A phenylalanine sits on a strand of the bacterial protein SpoVG, a putative septation protein, with an arginine and a lysine close by. That aromatic ring among positive charges marks the site for a 94-residue helical minibinder. All the structures here are computer models of the two proteins together, and every binding outcome is a prediction drawn from them, with nothing measured.

The target: MEITKVEIRPMRNEGNLKAFCSVIFDDVFIVHSVKVIQGKEGLFVAMPSREVGKGEFRDIAHPIDNDFRLKLEKMVLERYHEEVKKSEEGEEILTEDITL

The starting binder: QRYSRRERARRLVEFAAENARALIARYEALGLGLDADFVNDLEEGYRIASLMDDAQQARAIAFSMSRFLAEELRERGLDREAFLRPFRAFVRSQ

Modelled complex:
């Protein structure tokens, strides 16, 4: 199973939620709502989840192989950094600041 | 009424999410619905904010998601002030 594309929708803020991502496998399967989150020990990747109890969440899609989980995280974070760098250099995606 | 920083953040997240949902539903009824993947991401972001114990982080995420929506509305040629005006008013009321 190959990760064939990672699409990044970066956030522009100081909050812990840094991006929403979509991951395409073998050019035929897509997983939405993958997230890049700033943790205390650095950025990490969160898989899409649903609430299964009060305050309890379970991933609805996730790697089950540990080596694949690390590969997915590495590829998503690499693409995140690339997308953030592009956003800083060229700005087809300029937005107005709405901060109060 | 004065609220703690934690309670103010919780109320802001709740208000922003409800305000966004209401506006999106109105556009959908007019045949001007936003992309489903975008709406899912937006709702996920507000959900994440609602689960944050840290008031500063919850507030930061709520503002990020609100900018996220305003930008999408602008790109679609929709009335982003219909969202921003109530949002700014709520923030100022805290």

At the start, the binder's second helix lies against the target's Arg9, Phe20 and Lys35. Its third helix meets the target loop running from Met11 to Leu17 and, along with the fourth, the target's C-terminal tail. Each round makes one or more replacements in the template, meaning the best design so far, and is compared with it.

What does I48Y do in the binder's second helix? Computed binding goes up sharply, and this design becomes the template. Ile48 rested against the target's Leu17 and Lys35. Tyrosine keeps Leu17, reaches Asn16 and Ile37, and hydrogen bonds to Asn16. Nearby, the binder's Glu44 gains contact with the target's Ser33, and its Arg47 bonds to the backbone of Ser49. A long ring with a polar tip seems well suited to a patch that mixes greasy side chains with an amide.

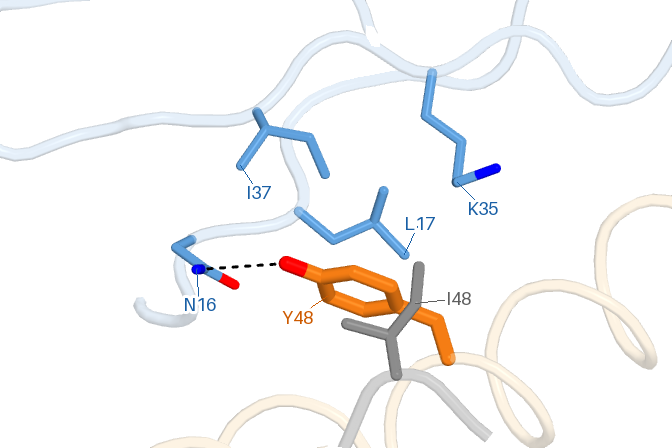
I48Y beside the target's Asn16, Leu17, Lys35 and Ile37, with the old side chain in gray, the new one in orange and target residues in blue. Dashes in these pictures mark polar contacts in a single prediction; only those that persist from model to model count as bonds in the text.

How does F63H fare in the third helix? It ranks about level, so the template stays. Phenylalanine and histidine both lean on Leu100, the last residue of the target, and the smaller, more polar ring apparently serves that contact about as well.

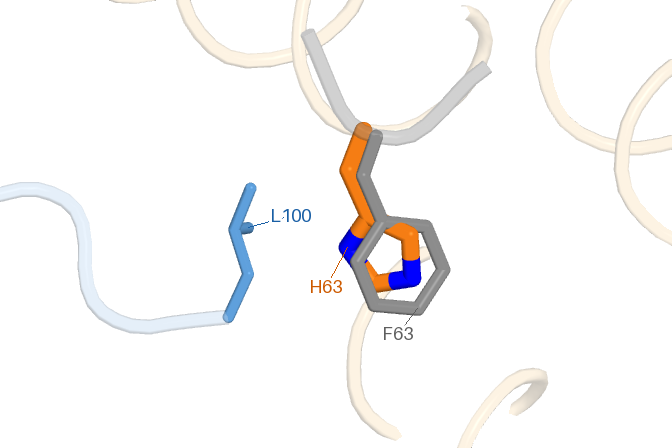
F63H next to the target's Leu100.

What happens with A9Y, I61D and S64R together? The design ranks far lower. Binder position 9, in the first helix, has no lasting target contact with either side chain. In the third helix, Asp61 gives up isoleucine's light touch on the target's Gly15, Asn16 and Leu17. Where Ser64 met only Asn13, arginine spreads along that loop and bonds to the backbone of Glu14 and Leu17. Meanwhile, the binder's Tyr48 and Gln57 lose their hydrogen bonds to Asn16. The new contacts may come at the expense of better ones, though no single replacement can be blamed.

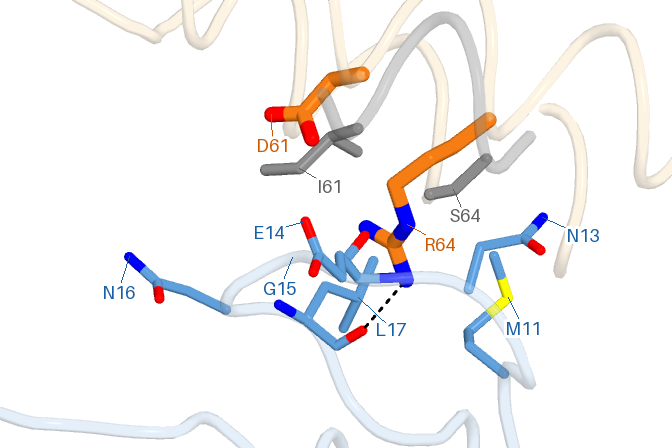
S64R and I61D along the target's Met11 and Asn13 through Leu17.

And the combination of S50L, A60R and S64Y? Computed binding falls steeply, and the model cannot place the binder with any certainty. In the template, the binder's Ser50 is clear of the target, Ala60 grazes the target's Gly15, and Ser64 sits against Asn13. Two large side chains facing that loop could crowd it, but there is no reliable structure to check this against.

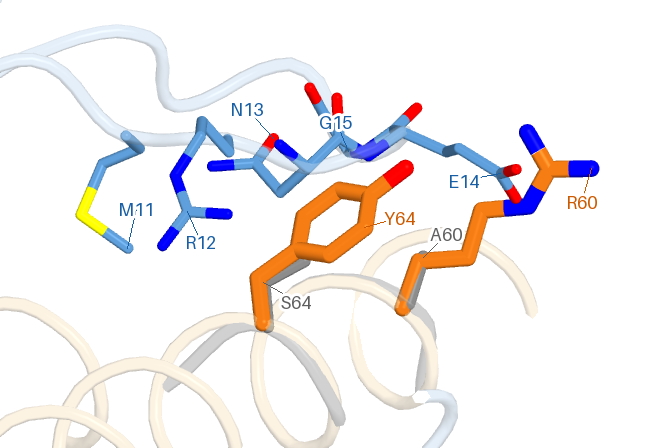
S64Y and A60R, laid onto the earlier design's pose, near the target's Met11 through Gly15.

What about F68M, further along the third helix? This design ranks higher and takes over as the template. Methionine touches the target's Arg9 and Met11, just as phenylalanine did, so the contacts alone do not explain the gain. A flexible hydrophobic chain may settle between those long side chains more easily than a rigid ring.

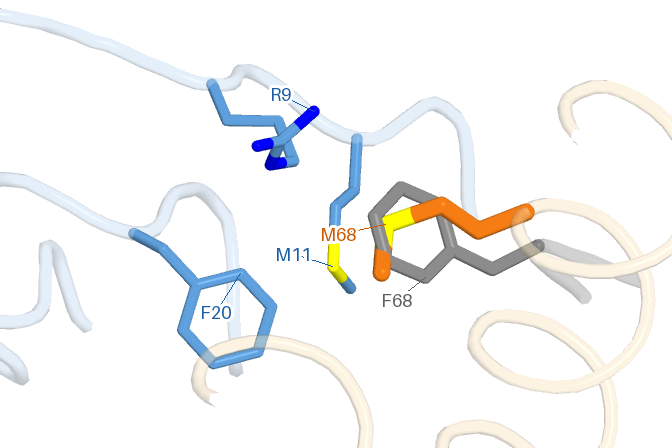
F68M with the target's Arg9, Met11 and Phe20.

Where do R67A, L84N and F87L take the design? Computed binding goes down. All three binder positions face the target's Ile98, in the tail. Arg67 and Leu84 brushed it, whereas Ala67 only skims Asn13 and Asn84 makes no consistent contact. Leu87 keeps the contact that phenylalanine had. Thinner nonpolar cover for Ile98 is a plausible cause, although the three effects cannot be separated.

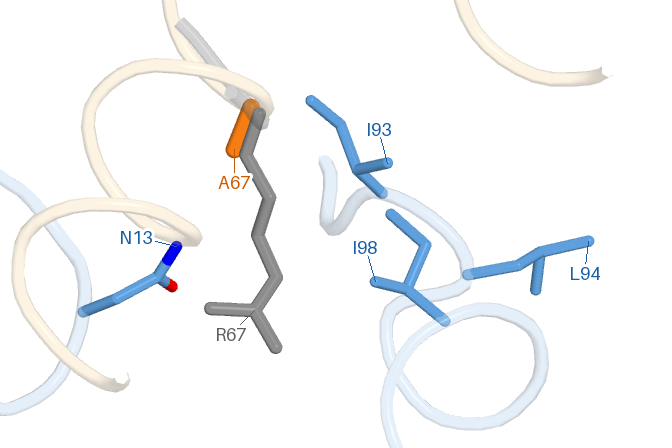
R67A among the target's Asn13, Ile93, Leu94 and Ile98.

What comes of E44Q, which swaps an acid for its amide in the second helix? The design ranks lower. Glu44 lay against the target's Phe20 and Ser33 and formed a salt bridge with Lys35. Glutamine makes only glancing contact with those residues, and the binder's Ile61 also slips off the target's Leu17. The two side chains are nearly the same shape, so the negative charge is probably what matters.

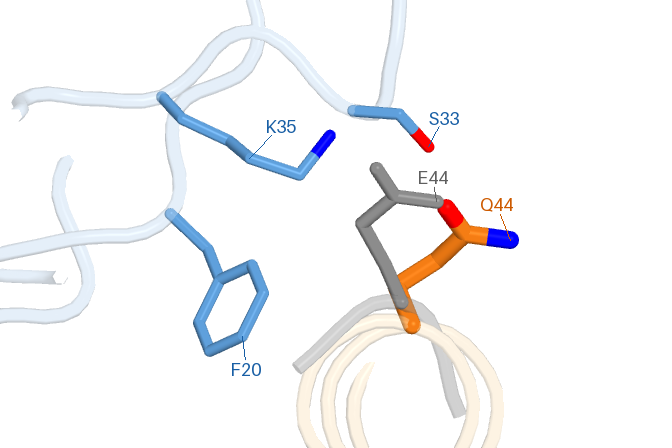
E44Q facing the target's Phe20, Ser33 and Lys35.

How does F63H behave now that the template carries Met68? Computed binding is essentially unchanged, and the template is kept. Here the binder's Phe63 lies along the target's Ile98, Thr99 and Leu100, while histidine holds no persistent contact. Since losing all this makes so little difference, the ring's contact with the tail probably contributes little.

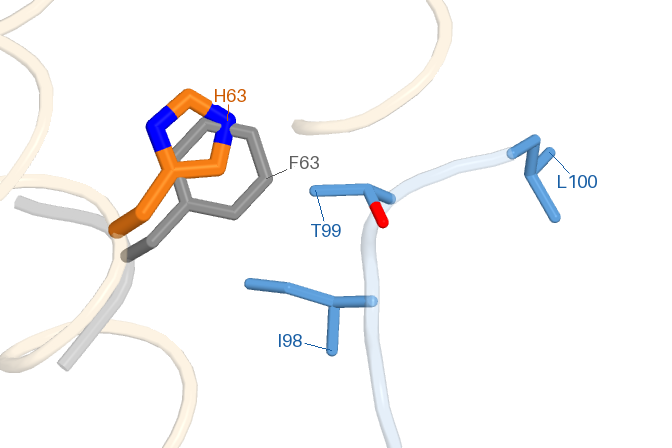
F63H alongside the target's Ile98, Thr99 and Leu100.

What does S64H do on its own? It ranks far lower, with no trustworthy placement of the binder on the target. Ser64 nestled against the target's Asn13 and hydrogen bonded to it. Arginine, tyrosine and histidine at this position have each now appeared in a design that drops sharply, and histidine does so unaccompanied. The likeliest reading is that the loop leaves room for only a small side chain.

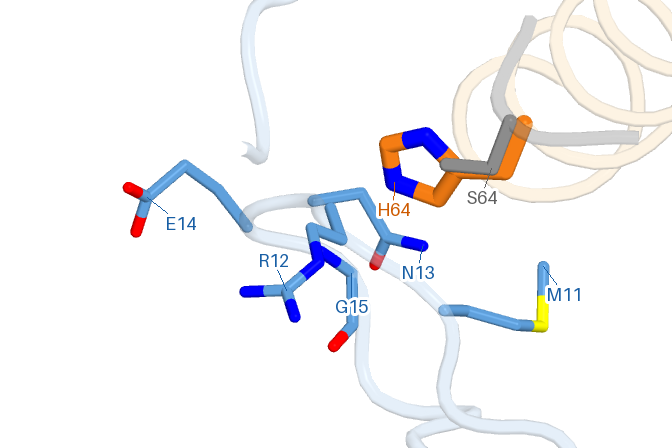
S64H by the target loop from Met11 to Gly15.

What follows from G45I, which puts a side chain on a glycine in the second helix? Computed binding goes down a long way. Gly45 only just met the target's Leu17 and Phe20. Isoleucine presses on Met11 and Phe20, and the binder's Ser64 picks up a bond to the backbone of Met11. However, the binder's Asn40 loses its hydrogen bond to Ser33, and Tyr48 loses both its bond to Asn16 and its contact with Ile37. The branched side chain seems to act as a wedge, shifting the helix off its other partners.

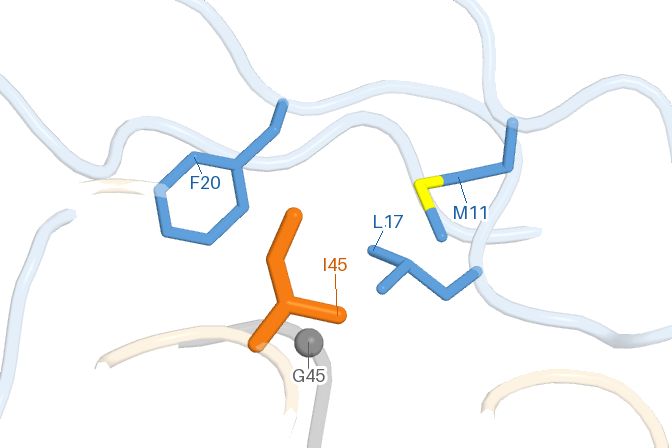
G45I near the target's Met11, Leu17 and Phe20.

How does Y48L compare with the template? It ranks lower. The binder's Tyr48 spanned the target's Asn16, Leu17, Lys35 and Ile37, but leucine retains only Leu17 and has no hydroxyl to offer Asn16. Both leucine and the original isoleucine trail tyrosine, which suggests that hydrophobicity alone is not enough. Whether reach or the hydrogen bond counts for more remains open.

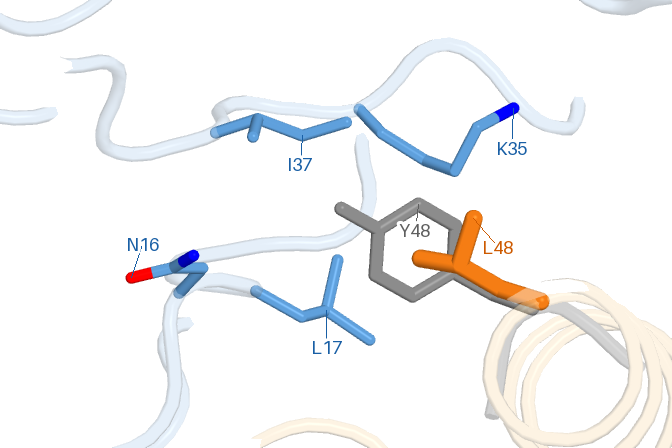
Y48L with the target's Asn16, Leu17, Lys35 and Ile37.

What about F63Y, adding a hydroxyl to that ring in the third helix? Computed binding holds roughly steady, and the replacement is not carried forward. Tyrosine stays on the target's Leu100 but lets go of Ile98 and Thr99. Like histidine, it points to a position that tolerates different rings.

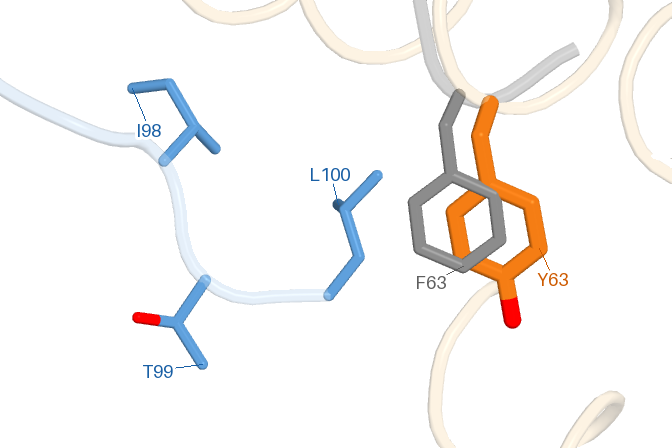
F63Y beside the target's Ile98, Thr99 and Leu100.

What is the effect of R47Y in the second helix? Computed binding goes down. Arg47 hydrogen bonded to the backbone of the target's Ser49, and tyrosine bonds to the target's Glu51 instead. The trade is evidently uneven, perhaps because a backbone group is a steadier partner than a mobile glutamate side chain.

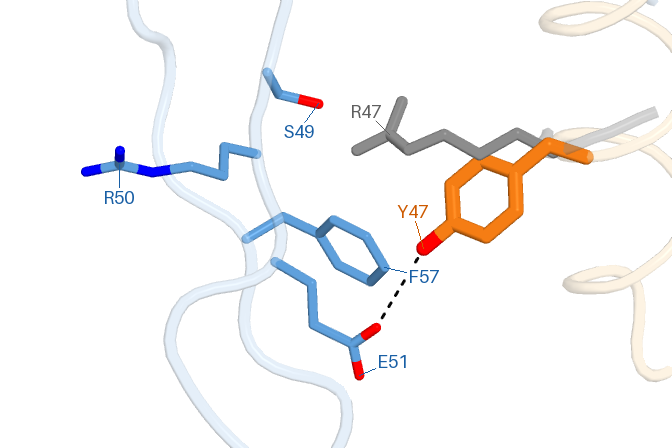
R47Y near the target's Ser49, Arg50, Glu51 and Phe57.

How does F87W play out in the fourth helix? The two designs rank about the same, and Phe87 stays. The larger ring exchanges contact with the target's Ile98 for contact with Leu100. One hydrophobic partner in the tail appears to be about as good as the other.

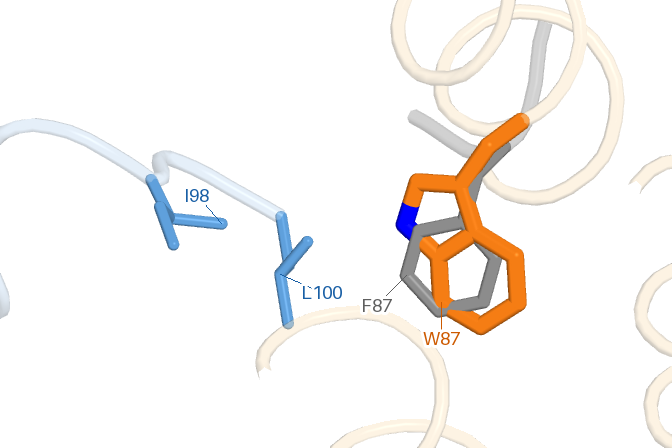
F87W with the target's Ile98 and Leu100.

What do D37S, F38V and D41A do together in the second helix? The design ranks far lower, and the model finds no dependable way to seat it. In the template, the binder's Asp37 lightly touches the target's Arg9 and His32, Phe38 rests on Arg9, and Asp41 forms a salt bridge with Arg9 while contacting Phe20. Shortening all three strips away both the charge and the cover around that arginine. The salt bridge is a natural suspect, but it is not tested alone.

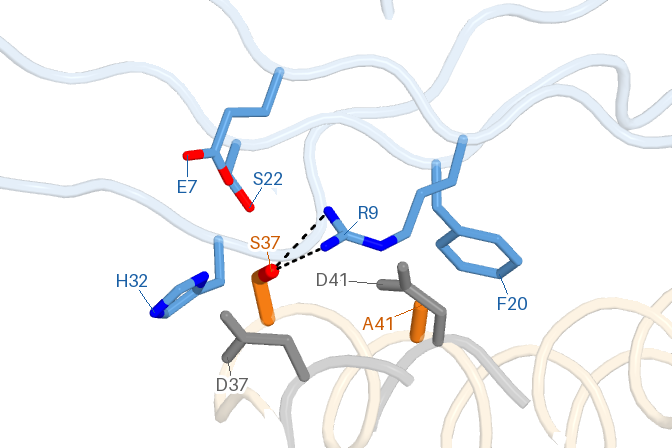
D37S and D41A opposite the target's Glu7, Arg9, Phe20, Ser22 and His32.

What happens with Q57Y in the third helix? Computed binding drops heavily. Gln57 fitted against the target's Gly15 and Asn16 and hydrogen bonded to the Asn16 backbone. Tyrosine still touches Asn16 but makes no such bond, and the binder's Tyr48 loses its own bond to that residue. The slim amide likely holds the loop in a position that also suits Tyr48.

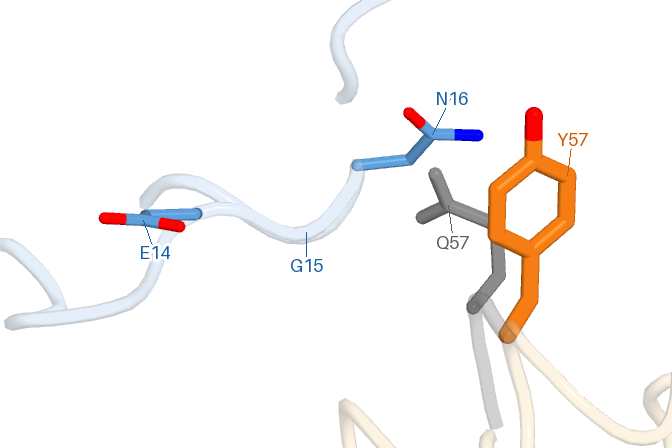
Q57Y against the target's Glu14, Gly15 and Asn16.

And L51M, A58Q and M65L as a set? Computed binding goes up, and all three enter the template. In the second helix, Met51 lies on the target's Phe57, as leucine did. In the third, position 58 stays out of regular contact, and Leu65 keeps methionine's partners, Met11 and Phe20. The binder's Met68 loses contact with Arg9. These contacts offer no clear reason for the gain. A subtly better hydrophobic fit is possible, but the credit belongs to the set.

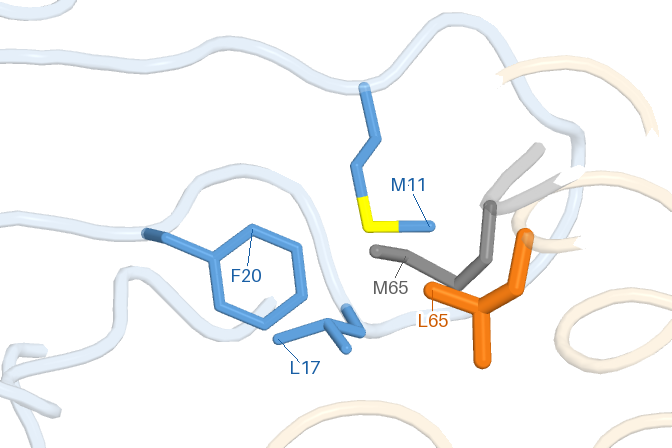
M65L with the target's Met11, Leu17 and Phe20.

That design is the best overall. It carries I48Y, L51M, A58Q, M65L and F68M, ranks far higher than the starting binder, and has a confidently predicted interface.

The final binder: QRYSRRERARRLVEFAAENARALIARYEALGLGLDADFVNDLEEGYRYASMMDDAQQQRAIAFSLSRMLAEELRERGLDREAFLRPFRAFVRSQ

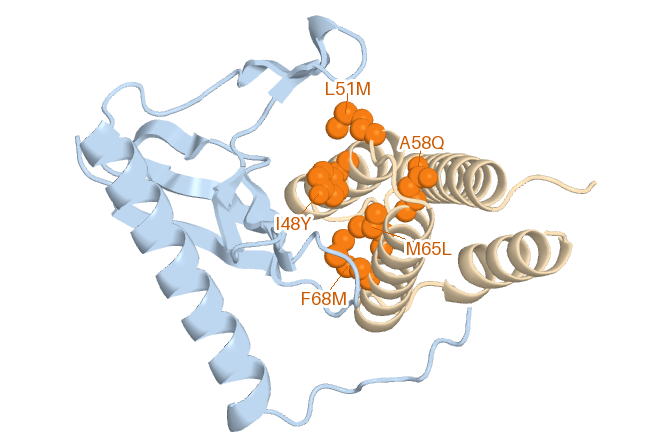
The whole final complex, with the target in pale blue, the binder in pale orange and side chains that differ from the start as orange spheres.

So what does SpoVG want from a binder? The predictions favor a hydrophobic center with well-placed polar partners around it. Binder Leu65 and Met68 cover the target's Phe20, with Leu65 also on Met11, while Ile61 meets Leu17 and Met51 meets Phe57. Acids suit the flanking positive charges: Glu44 for the target's Lys35 and, on less direct evidence, Asp41 for Arg9, with Phe38 alongside.

At the target's Asn16, the models prefer tyrosine at binder position 48 and glutamine at 57, each supplying a hydrogen bond. Binder Asn40 and Arg47 add bonds to the target's Ser33 and the Ser49 backbone. At the tail, positions 63 and 87 accept other rings, though the predictions lean toward keeping Arg67 and Leu84 against Ile98.

Above all, the predictions argue against bulk at binder Gly45 and Ser64, against neutralizing Glu44 or stripping the side chains around the target's Arg9, and against anything that loosens the hold on Asn16. New contacts are worth little in these models when they displace the ones that seat the helices.